RelG is a toxin of the bacterial toxin–antitoxin type, and it served here as the target for a nanobody of 121 residues.

The target sequence, which may represent a single domain, was: MKVYQVALERNAQKTLKKMDPQQARIIMAWIKKNLVGTDDPRRHGKGLVANHSGEWRYRIGDYRLIADIQDETITILILEIGHRRDIYK

The starting nanobody was: EVQLVESGGGVVQPGGSLRLSCAASGFSYPIDGTYWYRQAAGIERELIASILEDGSTFYVDSVKGRFTISRDNSENTMYLQMNSLRAEDTGLYYCAATQRTEEYGIGLMYWGQGTLVTVSS

In silico complex, binder last:
């Protein structure tokens, strides 16, 4: 049974550092609850369409996470975190 | 700031060996895991080997038995020993590392710029 690890890319790390600390804590708690150790990284969220082939998007309230689900490394790599109006699609 | 710098790439004949190095600096937390990826022309980057803080290792089948990943914590340097190289091993090799945060289970990932390995007869 494959269980996924989560890692944050540099842009996602910077966004969390600049964000309101309470909101950042909510996002990190969601990631820990729903993504860390999951055997189904696609249970939540949805795939992005033609403009971002292969990327996955999770929604946490008004925020979105853009992820690269790397099945070969069993890793969910969080590329970007932002408010829905800033990461509009 | 955090930097990973690969070295040791080059041109080598089939059957030859190379040792890649990845020097790490600027980490504020202990390195949790280290990874080697490779990217052949026209192909997406693929993980080929990893070693975790506890010493456990992973290798993809295509390199198992030929490549050995290791790390030297005293020098903050990670290595990939590549033996019995084949033409299909040609590509750009990246090191990557995660540092452990205080919130266990979530890593902070950093990448090097890559070092080119060419295996040609």
């Amino acid at each position: 049974m494959k269980v996924y690890q989560v890692a944050l890319e540099r842009n996602a790390q910077k966004t969390l550092k600049k964000m309101d600390p309470q909101q950042a804590r909510i996002i990190m708690a969601w990631i820990k609850k729903n993504l860390v150790g999951t055997d189904d990284p696609r249970r939540h969220g949805k795939g992005l369409v033609a403009n971002h082939s292969g990327e996955w998007r999770y929604r946490i309230g008004d925020y979105r996470l853009i992820a690269d689900i790397q099945d070969e490394t069993i890793t969910i790599l969080i590329l970007e975190i932002g408010h829905r109006r800033d990461i509009y699609k | 700031e955090v930097q990973l710098v690969e070295s040791g790439g080059g041109v080598v004949q089939p059957g030859g060996s190379l040792r890649l190095s990845c020097a790490a600096s600027g980490f504020s937390y202990p390195i949790d895991g280290t990874y080697w990826y490779r990217q052949a022309a026209g192909i997406e980057r693929e993980l080929i080997a990893s070693i975790l803080e506890d010493g456990s290792t992973f290798y993809v089948d295509s390199v198992k038995g030929r490549f050995t990943i290791s790390r030297d914590n005293s020098e903050n340097t990670m290595y990939l020993q590549m033996n019995s190289l084949r033409a299909e091993d040609t590509g750009l090799y990246y090191c990557a590392a995660t540092q452990r945060t205080e919130e266990y289970g979530i890593g902070l990932m950093y990448w090097g710029q890559g070092t080119l390995v060419t295996v040609s007869s």

The site of interest lay across target strands bearing Gln5 to Glu9, Gln70, Thr75 and Leu77. Helices contributed Arg10, Gln13, Met28 and Lys32, and loops added Val36, Ser53, Glu72 and Thr73. Residues are numbered sequentially along each chain, without an antibody numbering scheme. All structures and binding effects described here came from computation, and none was measured. Each step was made on the best design so far, called the incumbent, and judged against it. The first incumbent was the starting nanobody, which could not be placed on the target with confidence.

When asparagine was introduced in place of Gly107, in the binder's third complementarity-determining region (CDR3), contact with the target was predicted to strengthen. The nanobody now adopted a defined position, with the backbone of Asn107 hydrogen-bonded to the backbones of target Val6 and Leu8, much as neighbouring strands pair in a sheet. Its side chain lay against target Ala7 and formed a hydrogen bond with Gln5. Asparagine is less flexible than glycine and carries an amide suited to a glutamine partner, and either property may have helped to settle the loop. This variant became the incumbent.

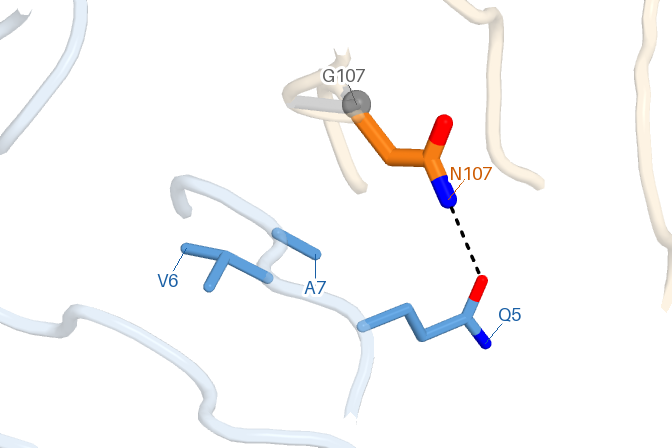
Asparagine in place of binder Gly107, with the old residue in gray, the new side chain in orange and target Gln5, Val6 and Ala7 in blue. Only one of the repeated predictions is pictured each time, with dashes for its possible hydrogen bonds; some don't hold up in repeat predictions, and the text doesn't count them.

With isoleucine in place of Gly105, also in CDR3, predicted binding fell sharply. The glycine had only grazed target Val36, yet without it the complex could no longer be modelled reliably. So slight a contact did not explain the loss, which suggested that the loop needed either the small size of glycine or a backbone conformation that other residues adopt poorly. The mutation was discarded.

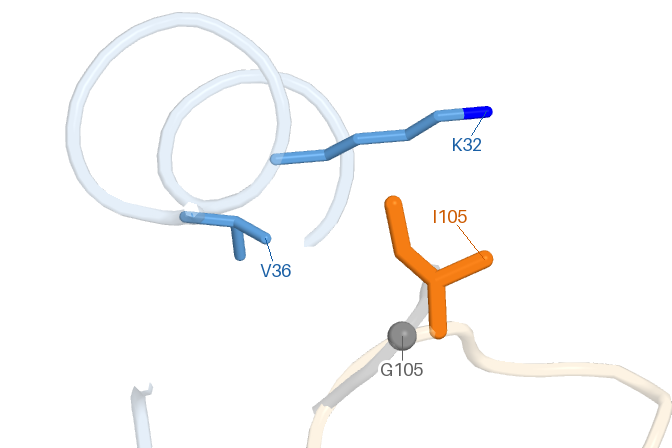
Isoleucine in place of binder Gly105, shown with target Lys32 and Val36.

For valine in place of Gly105, the computed verdict was far worse. The light touch on target Val36 again gave way to a binder with no dependable position. Valine is smaller than isoleucine but likewise branches next to the backbone, so it probably imposed the same crowding or conformational strain. The incumbent kept its glycine.

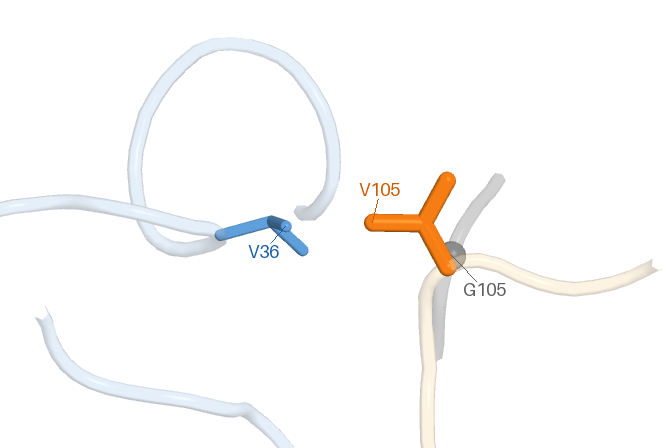
Valine in place of binder Gly105, shown with target Val36.

Once methionine stood in place of Ile106, the binder's hold on the target was expected to loosen greatly. This CDR3 isoleucine had occupied a hydrophobic patch formed by target Val6, Leu8, Met28, Ile31 and Val36, whereas the methionine variant found no convincing placement. Since both side chains are nonpolar, the patch appeared to select for shape, perhaps preferring a compact, branched residue to a long and flexible one. The change was not carried forward.

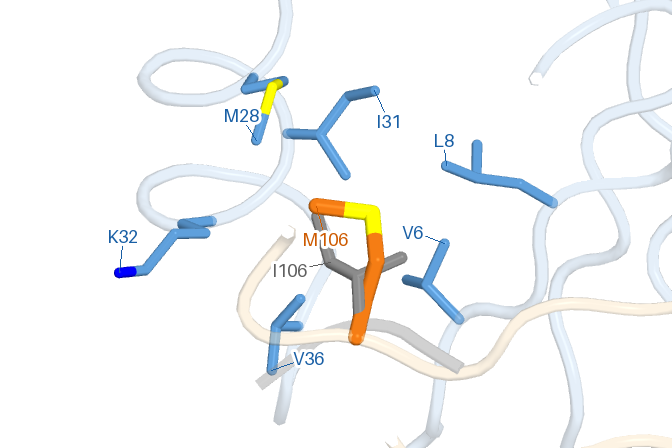
Methionine in place of binder Ile106, shown with target Val6, Leu8, Met28, Ile31, Lys32 and Val36.

The variant with lysine in place of Leu108, modelled in complex with the target, seemed no different as a binder. The CDR3 leucine had rested against target Leu8 and Gln13, and the lysine retained only Gln13. Elsewhere, binder Glu1 and Glu103 gained salt bridges to target Arg10 and Lys32 respectively, and binder Gly105 gained a backbone hydrogen bond to target Val6, while binder Tyr104 drew away from target Met28, Ala29 and Lys32. These gains and losses may have cancelled, and Leu108 was retained.

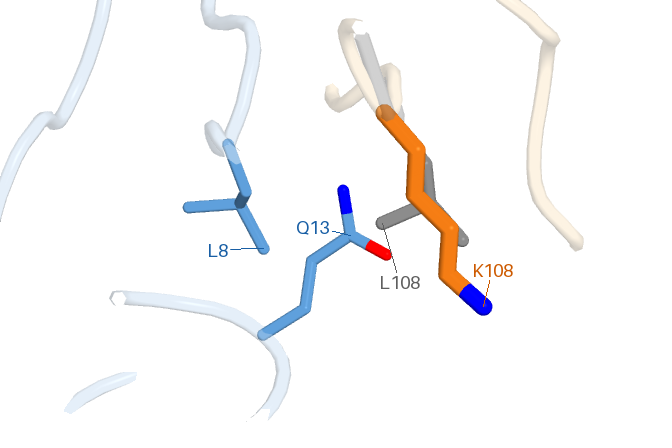
Lysine in place of binder Leu108, shown with target Leu8 and Gln13.

Methionine in place of Thr98, together with valine in place of Ile106, was computed to be a probable improvement. Within CDR3, the threonine had made no lasting contact, whereas the longer, nonpolar methionine reached target Ala7. The valine kept target Leu8 and Met28 but gave up Val6, Ile31 and Val36. The salt bridge from binder Glu103 to target Lys32 and the backbone bond from binder Gly105 to target Val6 appeared, while binder Tyr104 lost its packing against target Met28, Ala29 and Lys32. Those same shifts had brought no net benefit in the preceding step, which pointed to the new side chains, although neither could be credited alone. Both mutations entered the incumbent.

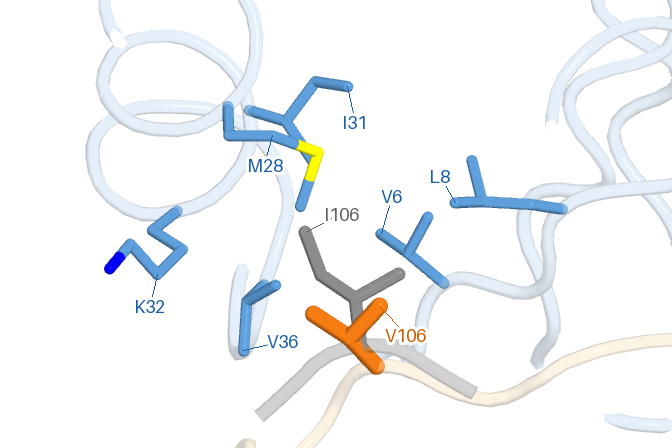
Valine in place of binder Ile106, shown with target Val6, Leu8, Met28, Ile31, Lys32 and Val36.

When phenylalanine was put in place of Met109, the modelled association strengthened. Both versions of this CDR3 residue paired with the backbone of target Leu8 and leaned against Leu77, and the only other change was the loss of a hydrogen bond from binder Trp111 to target Glu9. The contacts therefore did not account for the gain, though a broad, rigid ring might cover the leucine better than a flexible chain. Phe109 was carried forward.

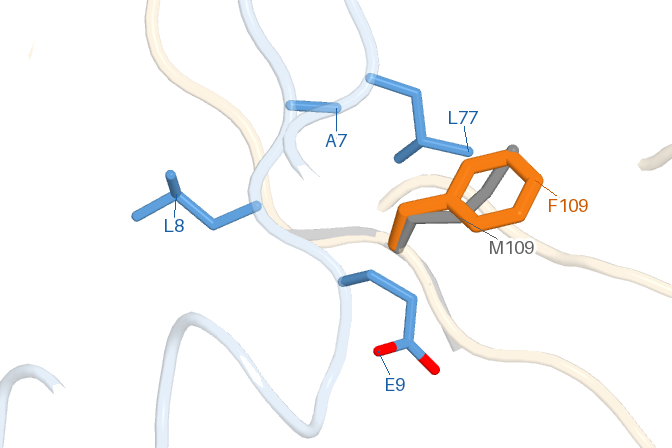
Phenylalanine in place of binder Met109, shown with target Ala7, Leu8, Glu9 and Leu77.

With aspartate in place of Tyr110, at the end of CDR3, predicted binding stayed about level. The tyrosine had lain against target Arg10 and Gln13 and hydrogen-bonded to the latter, while the short aspartate scarcely reached either. However, binder Glu1 gained packing and a salt bridge with target Arg10, and binder Trp111 recovered its hydrogen bond to target Glu9. These additions, and possibly the new negative charge near the arginine, may have compensated for the missing ring. The incumbent was unchanged.

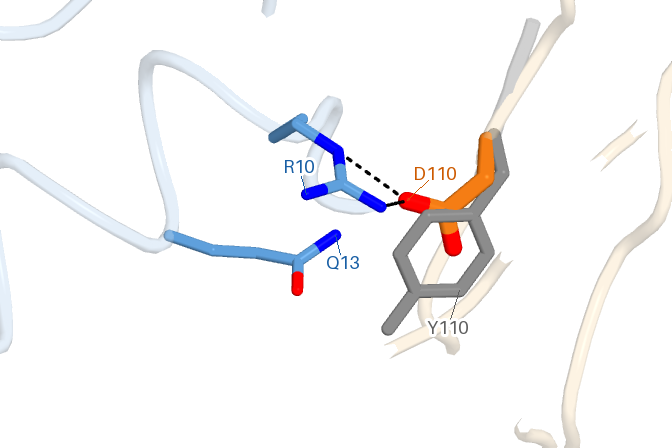
Aspartate in place of binder Tyr110, shown with target Arg10 and Gln13.

For methionine in place of Phe58 in CDR2, combined with aspartate in place of Glu103 in CDR3, the prediction was no appreciable difference. The phenylalanine had sat against target Glu72, which the methionine merely brushed. The aspartate preserved both the packing and the salt bridge with target Lys32, and binder Asn107 added a hydrogen bond to the backbone of target Val6. Either acid could apparently serve the lysine, though opposing effects of the two mutations could not be excluded. Neither was kept.

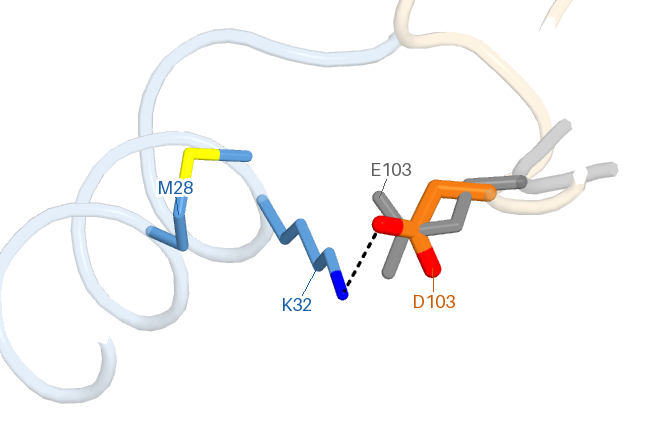
Aspartate in place of binder Glu103, shown with target Met28 and Lys32.

Where leucine was present in place of Asn107, the binder's grip was predicted to loosen. Leucine maintained the backbone pairing with target Val6 and Leu8 and the contact with Ala7, but it could only rest against Gln5 where asparagine had formed a hydrogen bond. The binder also lost the Glu103 salt bridge and the Gly105 backbone bond, although its Phe109 gained a backbone bond to target Arg10. Because leucine and asparagine are similar in size, the missing amide was the likeliest cause. Asn107 stayed.

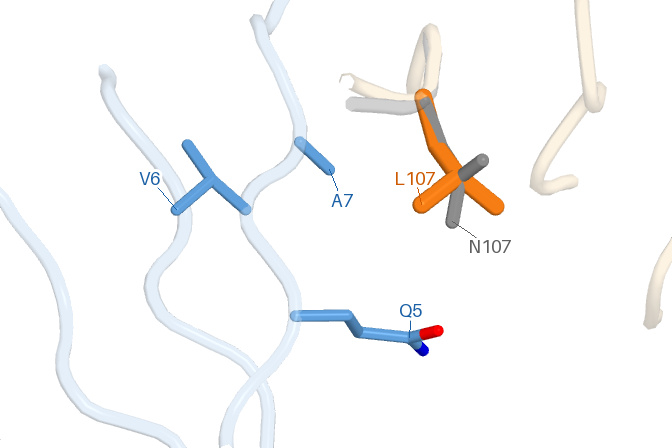
Leucine in place of binder Asn107, shown with target Gln5, Val6 and Ala7.

Modelled on the target, the variant with valine in place of Asn107 and tyrosine in place of Phe109 appeared to be a much weaker binder. Valine preserved the backbone pairing but exchanged the hydrogen bond to target Gln5 for simple packing. Tyrosine kept the contacts with target Leu8 and Leu77 and also reached Ala7. Loss of the amide was again a plausible contributor, but the effects of valine's branching and tyrosine's hydroxyl could not be separated from it. Both mutations were dropped.

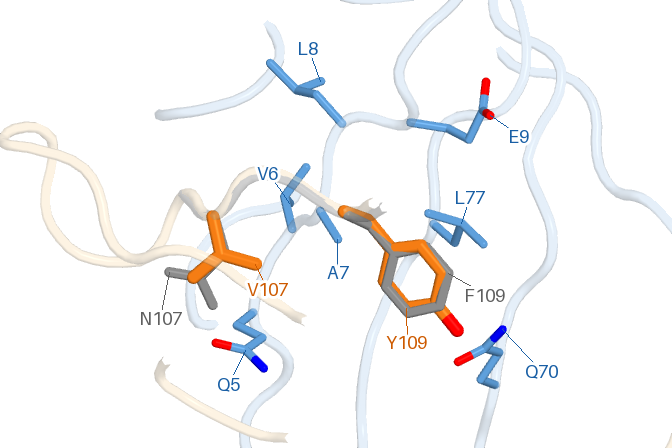
Valine in place of binder Asn107 and tyrosine in place of Phe109, shown with target Gln5 to Glu9, Gln70 and Leu77.

Alanine in place of Tyr104 was, by the computation, probably neutral. In the incumbent this CDR3 tyrosine made only glancing contact with target Val36, and alanine did the same, while binder Asn107 gained a hydrogen bond to the backbone of target Val6. Having already lost its packing around target Met28, the ring seemed to contribute little. With no advantage to the change, the incumbent stood.

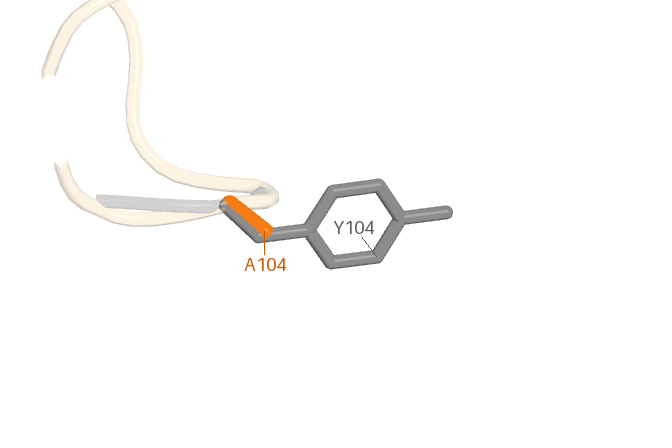
Alanine in place of binder Tyr104, with no target residue near enough to be drawn.

When histidine in place of Val106 and methionine in place of Asn107 were applied together, contact with the target was predicted to weaken severely. The original residues had engaged target Leu8 and Met28 and the strand running from Gln5, but the variant yielded no trustworthy complex. A larger, polar ring may have suited the hydrophobic patch poorly, and methionine lacked the amide that had served Gln5. The damage could not be apportioned, and neither mutation was retained.

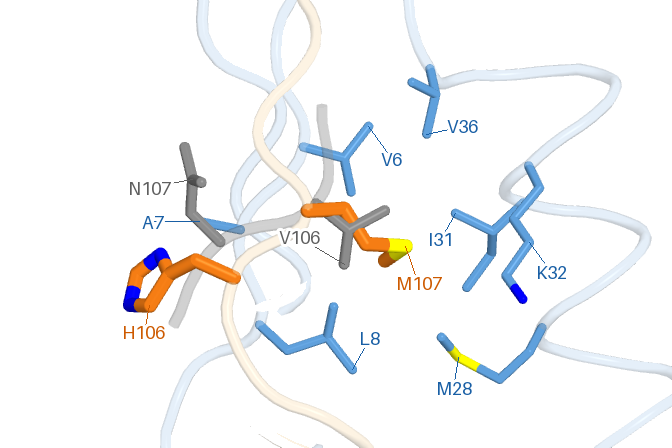
Histidine in place of binder Val106 and methionine in place of Asn107, shown with target Val6, Ala7, Leu8, Met28, Ile31, Lys32 and Val36.

With arginine in place of Tyr110, computed binding fell steeply. The tyrosine's contacts with target Arg10 and Gln13 were replaced by a positive charge close to Arg10. Binder Glu44 also came near the similarly charged target Glu55, and the Gly105 backbone bond was lost, although binder Glu1 gained a salt bridge to target Arg10 and binder Met98 reached target Gln5. Since aspartate had been tolerated here, repulsion explained the result better than removal of the ring did. Tyr110 remained.

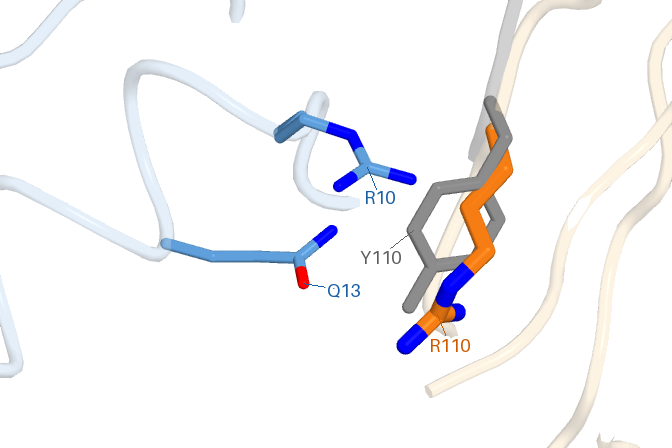
Arginine in place of binder Tyr110, shown with target Arg10 and Gln13.

For histidine in place of Met98 with tyrosine in place of Leu108, the predicted result was worse. In the incumbent the methionine spanned target Ala7 and Thr75, whereas histidine met only Thr75. The tyrosine kept the leucine's contact with target Gln13 and added Leu8. Uncovering Ala7 might have been costly, as might fitting a bulky ring at position 108, and the step did not distinguish the two. The pair was set aside.

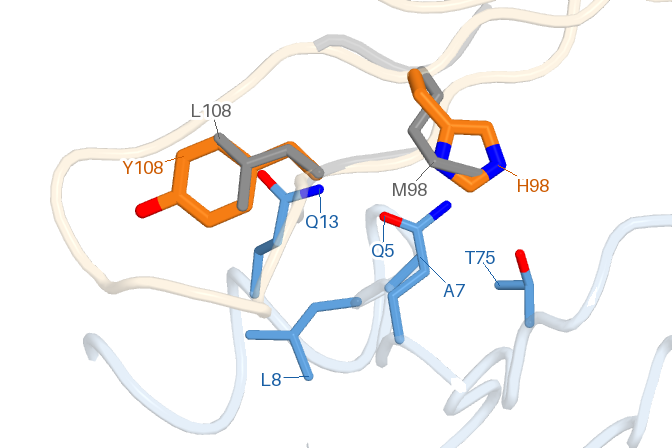
Histidine in place of binder Met98 and tyrosine in place of Leu108, shown with target Gln5, Ala7, Leu8, Gln13 and Thr75.

Given asparagine in place of Phe109, the binder's hold was expected to slacken markedly. The asparagine still paired with the backbone of target Leu8 and touched Leu77, and it added a hydrogen bond to Glu9. Binder Trp111 also bonded to Glu9 and binder Leu47 met target Thr73, while the Glu103 salt bridge disappeared. The order of phenylalanine, then methionine, then asparagine suggested that nonpolar bulk over Leu77 mattered more than added hydrogen bonds, which must compete with water. Phe109 was kept.

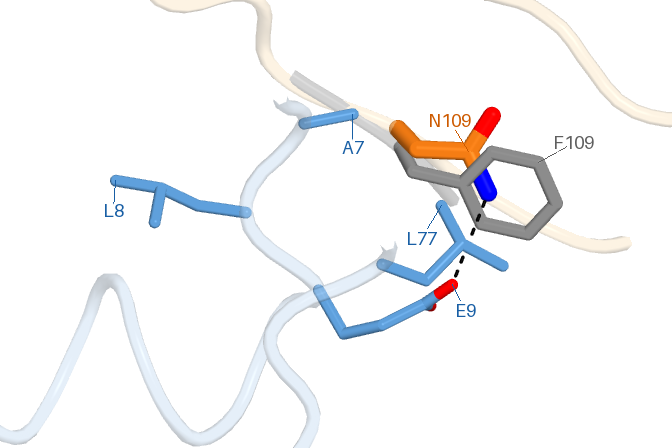
Asparagine in place of binder Phe109, shown with target Ala7, Leu8, Glu9 and Leu77.

The variant carrying isoleucine in place of Asn107 seemed, as modelled, a far weaker binder. Like leucine, isoleucine kept the backbone bonds to target Val6 and Leu8 and lay against Gln5 and Ala7 without a side-chain hydrogen bond. The Glu103 salt bridge and Gly105 backbone bond were again lost, though binder Val106 gained contact with target Val6. Branching next to the backbone may have added to the cost of losing the amide, a reading consistent with the earlier valine-containing variant. The incumbent was not displaced.

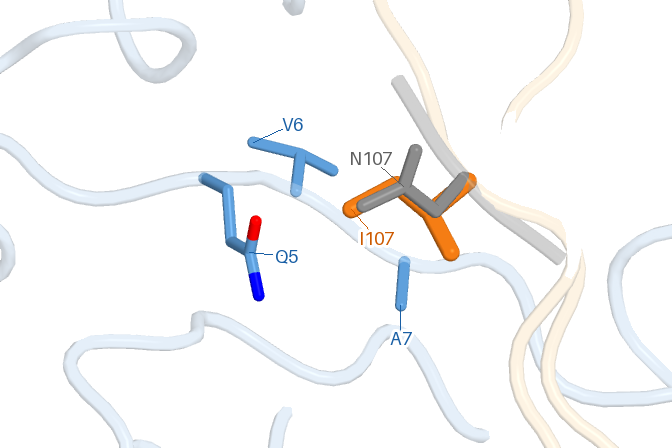
Isoleucine in place of binder Asn107, shown with target Gln5, Val6 and Ala7.

Glutamate in place of Met98, with isoleucine in place of Val106, was computed to be a probable impairment. Where methionine had covered target Ala7 and Thr75, glutamate only skimmed them and Gln5. Isoleucine kept target Leu8 and Met28 and extended to Lys32 and Val36, and binder Phe109 gained contact with target Glu9. A charged group may have been a poor substitute for methionine's nonpolar surface, but the return of isoleucine could also have contributed. Neither mutation was adopted.

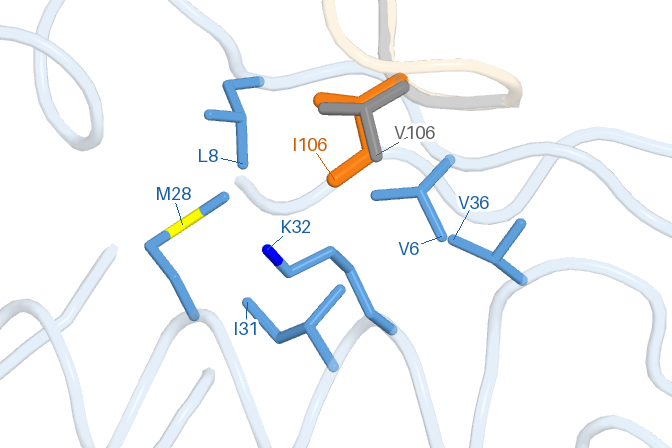
Isoleucine in place of binder Val106, shown with target Val6, Leu8, Met28, Ile31, Lys32 and Val36.

The best design overall thus carried methionine in place of Thr98, valine in place of Ile106, asparagine in place of Gly107 and phenylalanine in place of Met109. It was predicted to bind far better than the starting nanobody, with moderate confidence in the modelled interface.

Its sequence was: EVQLVESGGGVVQPGGSLRLSCAASGFSYPIDGTYWYRQAAGIERELIASILEDGSTFYVDSVKGRFTISRDNSENTMYLQMNSLRAEDTGLYYCAAMQRTEEYGVNLFYWGQGTLVTVSS

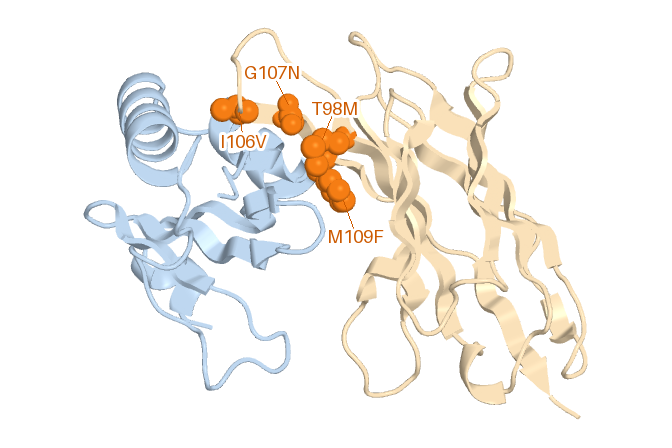
The whole final complex, with the target in pale blue, the binder in pale orange and the side chains that differ from the start as orange spheres.

Taken together, the predictions favoured a CDR3 that ran alongside the target strand, with the backbones of binder residues 105, 107 and 109 pairing with target Val6 and Leu8. Along this segment they favoured glycine at 105, a compact branched hydrophobe at 106 facing target Leu8 and Met28, asparagine at 107 for target Gln5, and phenylalanine at 109 over target Leu77. Methionine at 98, against target Ala7 and Thr75, was favoured in combination with Val106, and either acid at 103 could pair with target Lys32. Around this core, binder Val2, Tyr35, Tyr37 and Trp111 met target Arg10, Thr73, Gln70 and Glu9 respectively, and binder Leu47 and Phe58 lay against target Glu72, although these supports went largely untested. Positions 104, 108 and 110 offered some latitude, accepting alanine, lysine and aspartate respectively. The predictions argued against branched side chains at 105, methionine at 106, aliphatic replacements at 107, a small polar residue at 109 and a positive charge at 110 beside target Arg10.